A helix that carries greasy side chains among many positive charges poses a double problem for a binder, which must cover the nonpolar surface without stranding charged groups away from water or a partner. Such a site lies on the target here, a ribosomal protein S13/S15 N-terminal domain-containing protein from Glycine subgenus Soja, possibly represented by just one domain.

Target sequence: MLHISGPEPKIPEDLYHLIKKAVSIRKHLERNKKDKDSKFRLILVDSRIYRLARYYNKTKKLLLVWV

Starting design, a 91-residue minibinder: DSLYEALAKFLERAINRVKGAKSSDAIVRIAINAFLKVREAIMEDPDEEVEEEFEKVLEEAEEAKEEYPNDLDKLKEIFLEGLNAIKEVAQ

Here is the predicted structure of the unmutated complex.
Amino acid sequence: MLHISGPEPKIPEDLYHLIKKAVSIRKHLERNKKDKDSKFRLILVDSRIYRLARYYNKTKKLLLVWV
Amino acid sequence: DSLYEALAKFLERAINRVKGAKSSDAIVRIAINAFLKVREAIMEDPDEEVEEEFEKVLEEAEEAKEEYPNDLDKLKEIFLEGLNAIKEVAQ
């Protein structure tokens, strides 16, 4: 699970929306563990979160910590 | 280099399993496992070329599932193309 930390950074809006989308999909999967379409979508959303978070970490707006 | 070499070998096995798959559900299940393996490799050793291809393939695969949910041959074609594309950039 990606962990975001740093001295009180504002989470960029595009990253925030992706994280909320991933949380929503994960909650759905807790109730519907066999939903392969949602699993597939989560993989794509997670990949976008990772790339975007690393981009913002390079610009020193976020600290990327892998948990 | 051995991380992405191992990934490429894993993807070759996944490609062979997709070729033999007899249902759209099997293709998707095999692909999910393969894509999770790609993600694990990227998380351990990020590579921009691999990541870019991976996201492109994920998008194309999702679109294919929506457009051809019951077309086994078309899904197989698109998923094989995608898995091979990732394997090529990982090598």

All the structures and binding effects described here are computed predictions, not laboratory measurements.

The target presents a nonpolar patch of F40, I43 and L44. K36, D37, K39 and R41 lie toward one end, and D46, S47, R48, Y50, R51 and R54 toward the other. The starting design meets this surface mainly with its second and third helices.

## Round 1: N33K and L58Q

The binder's N33, on helix 2, has no steady contact with the target, while L58, on helix 3, packs against the target's F40, I43 and L44. Put simply, N33K with L58Q is predicted to make the binder stick more tightly, and both are carried forward.

K33 also makes no lasting contact. Q58 still rests on I43 and L44, and adds hydrogen bonds to the target's S47 and the backbone of L44. Glutamine plausibly suits the border between nonpolar and polar surface, although the pairing leaves the credit unassigned.

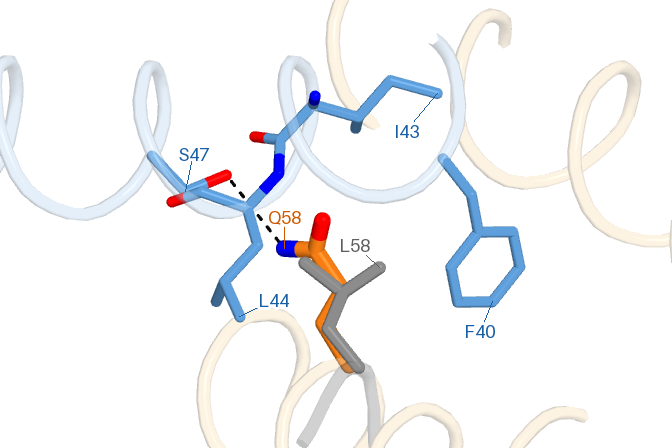
L58Q beside target F40, I43, L44 and S47, with the old side chain gray, the new one orange and target residues blue. Throughout, dashed lines are the polar contacts of just the one model drawn; the text goes by what most predictions agree on, which may be fewer bonds.

## Round 2: E59D and K65H

On helix 3, E59 touches the target's L44 and forms a salt bridge with R48, while K65 bridges to D37 and lies against F40. The variant with E59D and K65H is predicted to bind about as tightly as the best design so far, which stays unchanged.

D59 keeps the bridge but loses L44. H65 hydrogen-bonds to D37 and packs against it, F40 and R41. The gains and losses may simply cancel.

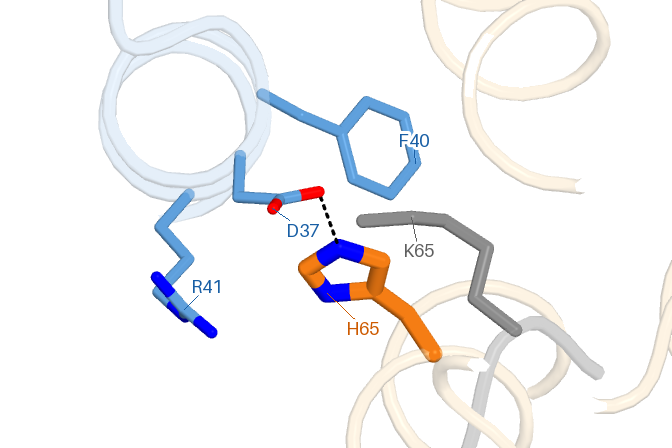
K65H with target D37, F40 and R41.

## Round 3: I32L and E52D

The binder's I32, on helix 2, rests on target K36, K39 and F40, and E52, on helix 3, lies against R51. For I32L with E52D, the computed verdict is a gain, and both are kept.

L32 retains K39 and F40, and D52 forms a salt bridge with R51. The binder's V28 and A31 also settle onto F40, although A61 leaves it and Q58 loses its bond to S47. Leucine, branching farther from the backbone, may let helix 2 seat better, and the new charge pair may help too.

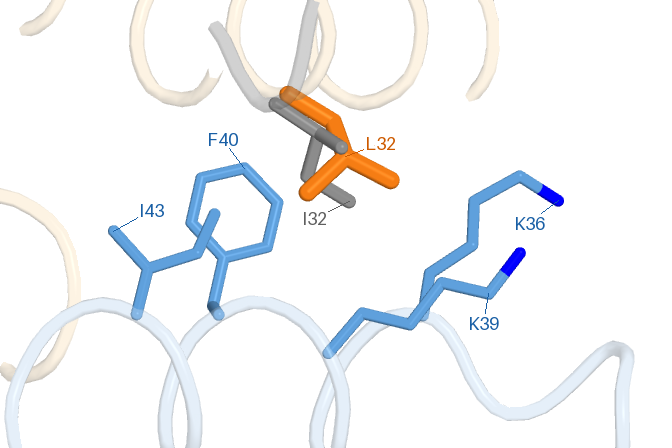
I32L with target K36, K39, F40 and I43.

## Round 4: L32W

The binder's L32 sits on target K39 and F40. If it becomes tryptophan, predicted engagement with the target is severely impaired, so leucine stays.

No reliable bound arrangement emerges. The large indole ring probably cannot fit where the helices approach so closely.

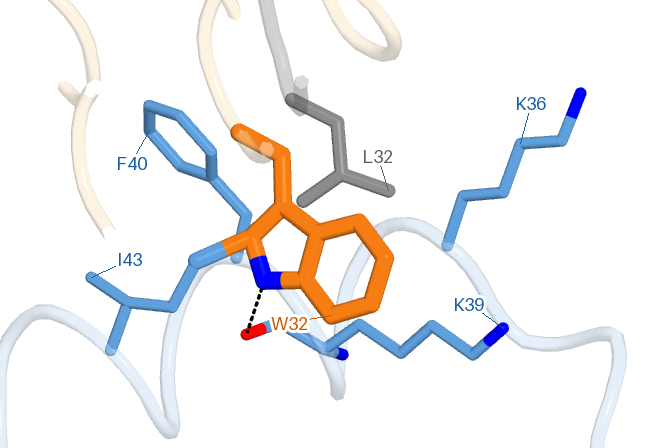
L32W with target K36, K39, F40 and I43.

## Round 5: M43Y and P46Q

The binder's M43, on helix 2, packs against target Y50, and P46, in the following loop, against R54. With M43Y and P46Q, predicted affinity falls sharply, and neither is kept.

The model cannot place this variant with confidence. Tyrosine may be too rigid to replace methionine, or the loop may need proline's constraint.

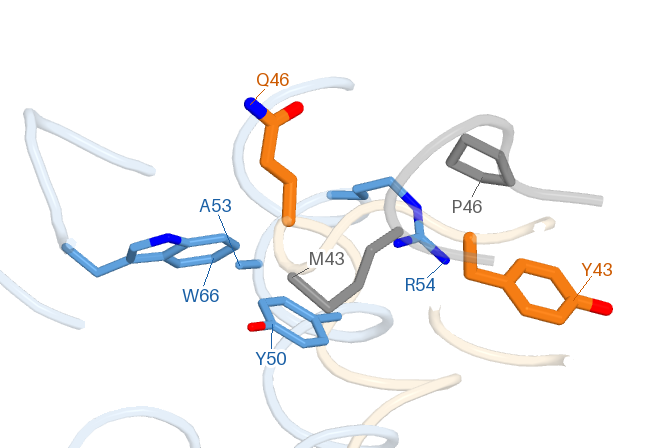
M43Y and P46Q, laid onto the earlier design's pose, with target Y50, A53, R54 and W66.

## Round 6: M43A and Q58L

The binder's M43 covers target Y50, while Q58 touches L44 and hydrogen-bonds to its backbone. According to the prediction, M43A with Q58L makes the binder much worse at holding the target, and the pair is dropped.

A43 scarcely reaches Y50. L58, the original residue, packs on I43 and L44, but its side chain cannot hydrogen-bond. Either the lost cover or the lost bond could account for the decline.

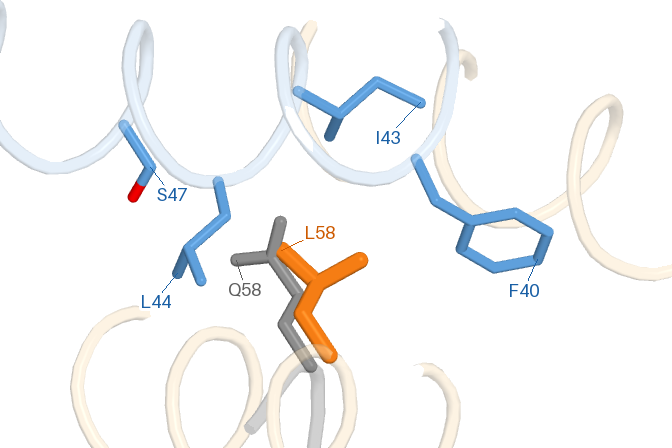
Q58L with target F40, I43, L44 and S47.

## Round 7: Q58F and E59Y

The binder's Q58 bonds to the backbone of target L44, and its neighbor E59 pairs with R48. In short, Q58F with E59Y is expected to make the binder stick far less tightly, and both are discarded.

There is no dependable model of the complex. Two aromatic rings plausibly crowd the interface while giving up both polar interactions.

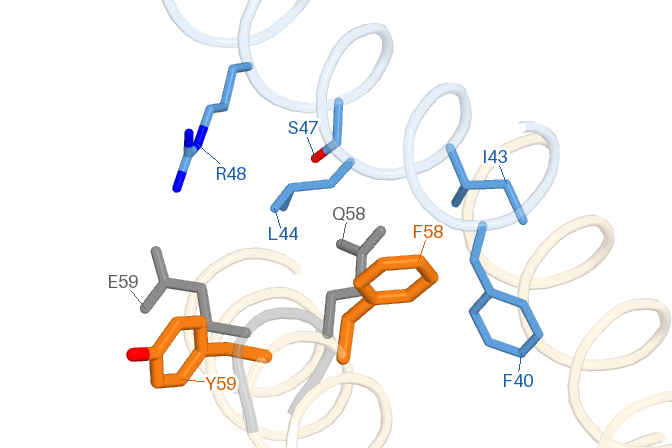
Q58F and E59Y with target F40, I43, L44, S47 and R48.

## Round 8: E48M and Q58D

The binder's E48, on helix 3, forms a salt bridge with target R51, while Q58 lies on L44. The variant carrying E48M and Q58D is predicted to bind far less tightly than the best design so far and is set aside.

Its position on the target is uncertain. Methionine removes a charge partner for R51, and aspartate would put a short, charged group beside nonpolar surface, with no side-chain hydrogen to donate. Either could be costly.

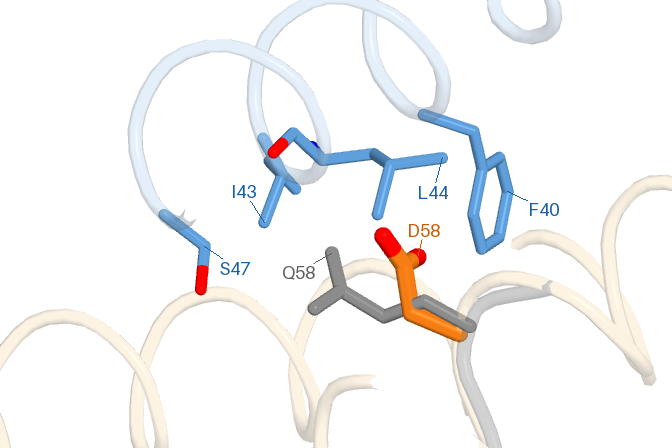
Q58D, laid onto the earlier design's pose, with target F40, I43, L44 and S47.

## Round 9: L36I and E55D

The binder's L36, on helix 2, touches target I43, and E55, on helix 3, bridges both R48 and R51. The computed verdict on L36I with E55D is a large loss, so neither goes forward.

I36 still meets I43, but D55 reaches only R51, and Q58 loses its backbone hydrogen bond. Glutamate's extra methylene may be needed to span two arginines, although the isoleucine could share the blame.

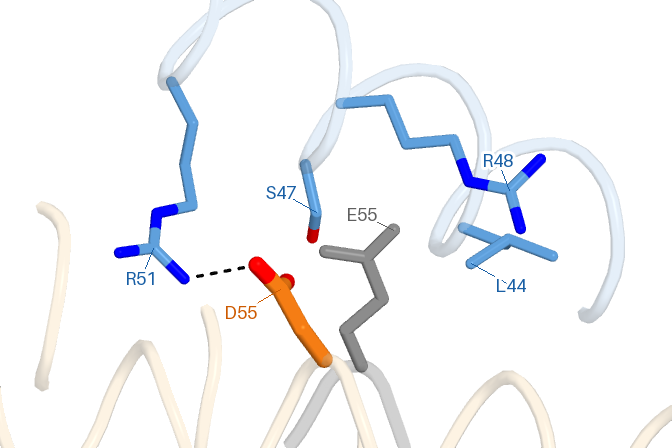
E55D with target L44, S47, R48 and R51.

## Round 10: L32V

The binder's L32 packs against target K39 and F40. If valine takes its place, engagement with the target is predicted to weaken, and leucine again remains.

V32 touches the same residues, but the binder's V28 leaves F40 and its D25 loses a salt bridge to K36, while helix 3 picks up some packing. The smaller, beta-branched side chain may seat helix 2 less well. Together with the tryptophan result, this suggests a narrow preference in size and shape.

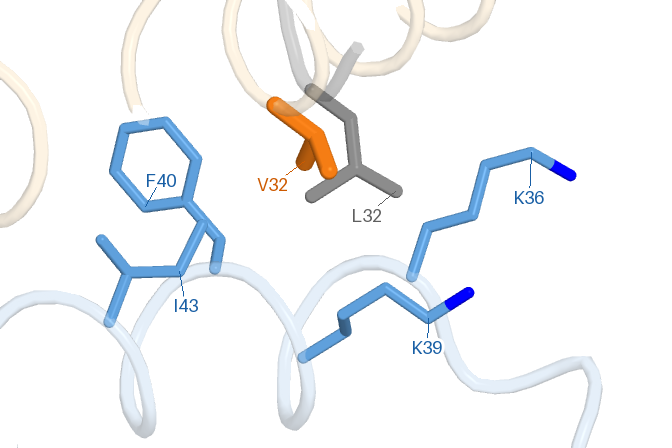
L32V with target K36, K39, F40 and I43.

## Round 11: L32F and F35A

The binder's L32 and F35, a turn apart on helix 2, both touch target F40, and L32 also meets K39. When L32F and F35A are combined, predicted affinity drops steeply, and the pair is rejected.

No convincing complex is found. Moving the ring along the helix may crowd position 32 while leaving a hollow at 35.

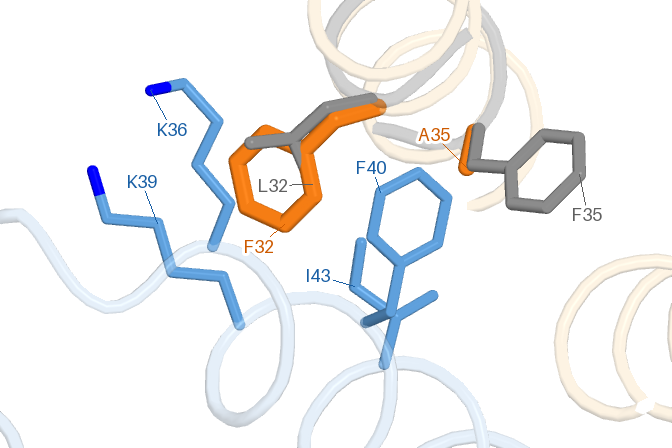
L32F and F35A, laid onto the earlier design's pose, with target K36, K39, F40 and I43.

## Round 12: F35T

The binder's F35 lays its ring against target F40. According to the prediction, F35T alone leaves the binder far worse at holding the target, so phenylalanine is retained.

T35 touches I43 instead. The binder's F79, on helix 4, also loses F40, and Q58 loses its backbone bond. The ring apparently supports a cluster of contacts that small, polar threonine cannot maintain.

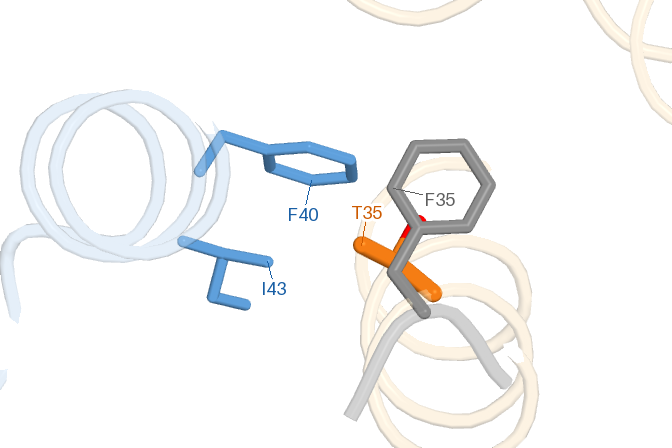
F35T with target F40 and I43.

## Round 13: E62I

The binder's E62, on helix 3, forms a salt bridge with target R41. Put simply, E62I is predicted to make the binder stick more tightly, and it joins the best design so far.

I62 packs against F40, L44 and R41. Covering this edge of the nonpolar patch seems worth more than the salt bridge, probably because an exposed ion pair must compete with water.

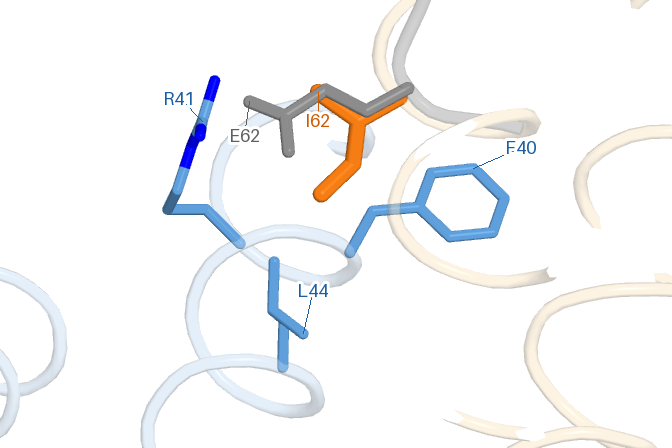
E62I with target F40, R41 and L44.

## Round 14: K37R and E51Q

The binder's K37, on helix 2, has no steady target contact, while its E51, on helix 3, bridges to target R51 and R54. The variant with K37R and E51Q is predicted to bind much less tightly than the best design so far, and is not kept.

R37 stays clear of the target. Q51 hydrogen-bonds to S47 and R54, but both salt bridges disappear, as do the binder's links from E55 to R48 and from Q58 to the L44 backbone. Neutral hydrogen bonds seem a poor replacement for charge here, though an indirect effect of R37 remains possible.

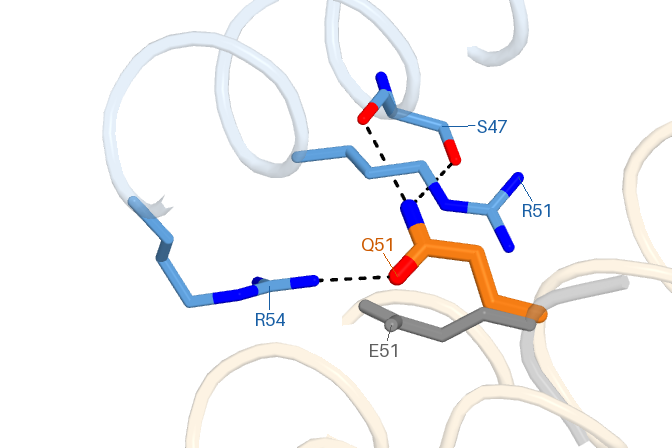
E51Q with target S47, R51 and R54.

## Round 15: L36R and E51Q

The binder's L36 rests on target I43, and its E51 pairs with target R51 and R54. For L36R with E51Q, the computed verdict is a loss, and both are left behind.

R36 sits near the like-charged target K39, and Q51 again bonds to S47 without forming salt bridges. The recurrence casts suspicion on E51Q, although it is never tested alone. The contacts do not explain why this loss is milder than the previous one.

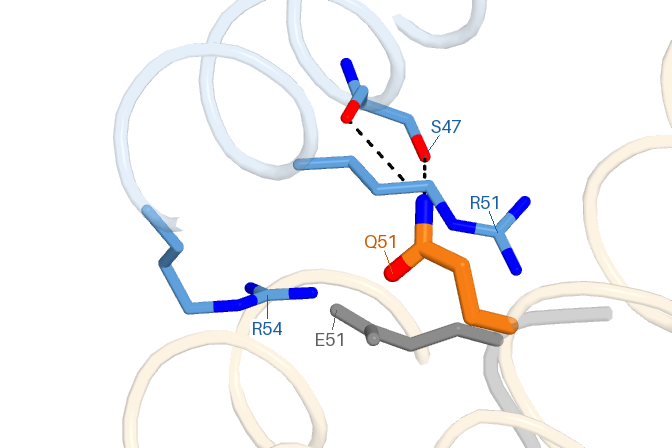
E51Q with target S47, R51 and R54.

## Round 16: D52Q

The binder's D52 forms a salt bridge with target R51. If it becomes glutamine, engagement is predicted to be impaired, so aspartate stays.

Q52 hardly touches R51, and the binder's E55 loses its bridge to R48. This single substitution suggests that a well-placed negative charge at position 52 is useful.

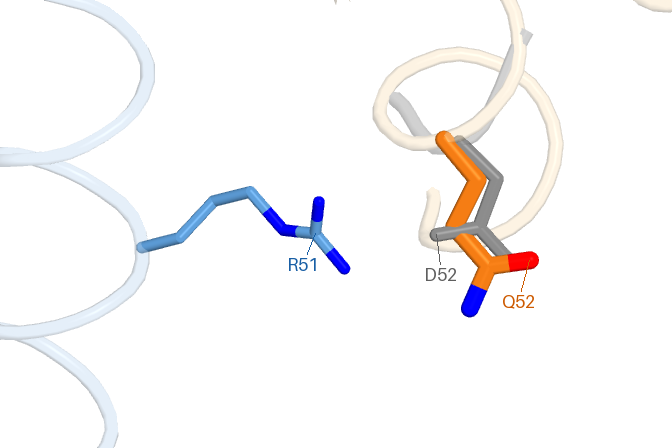
D52Q with target R51.

## What the target asks of a binder

The best design overall comes from round 13 and carries I32L, N33K, E52D, L58Q and E62I. It is predicted to bind far better than the starting design, with a confidently modelled interface.

Final design: DSLYEALAKFLERAINRVKGAKSSDAIVRIALKAFLKVREAIMEDPDEEVEDEFEKVQEEAIEAKEEYPNDLDKLKEIFLEGLNAIKEVAQ

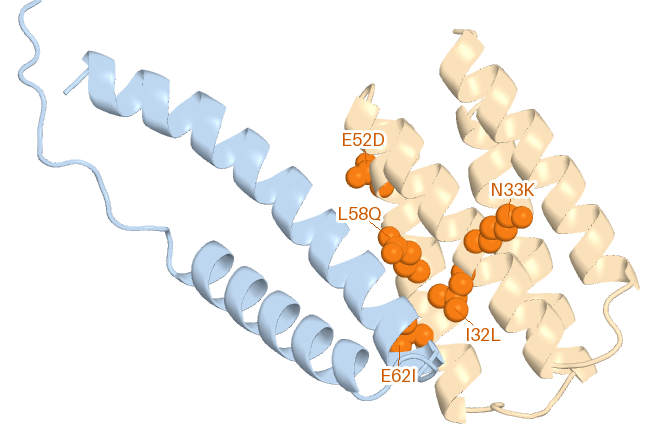
The whole final complex, with the target pale blue, the binder pale orange and the side chains that differ from the start as orange spheres.

The predictions favor a closely fitted nonpolar cover over the target's F40, I43 and L44. On the binder, this means leucine at 32, an aromatic ring at 35 and isoleucine at 62, supported by V28, A31, L36 and F79. Glutamine at 58 appears to suit the border, where it can both pack and hydrogen-bond to the target's backbone. The binder's M43 and P46 cover target Y50 and R54, though their importance is inferred only from paired substitutions.

Beyond the patch, the predictions favor acidic binder residues at 48, 51, 52, 55 and 59, facing target R48, R51 and R54. The preferred design has short aspartate at 52 and longer glutamate at 55. The binder's R39 and K65 answer the target's D46 and D37, and histidine at 65 with aspartate at 59 is tolerated.

The changes to avoid, by these predictions, are enlarging or shrinking position 32, removing the ring at 35 and neutralizing the acidic cluster. With less certainty, so are aromatic or acidic residues at 58 and a positive charge at 36. Charge pairing is not favored everywhere, however: at 62, beside the nonpolar patch, packing is preferred to a salt bridge.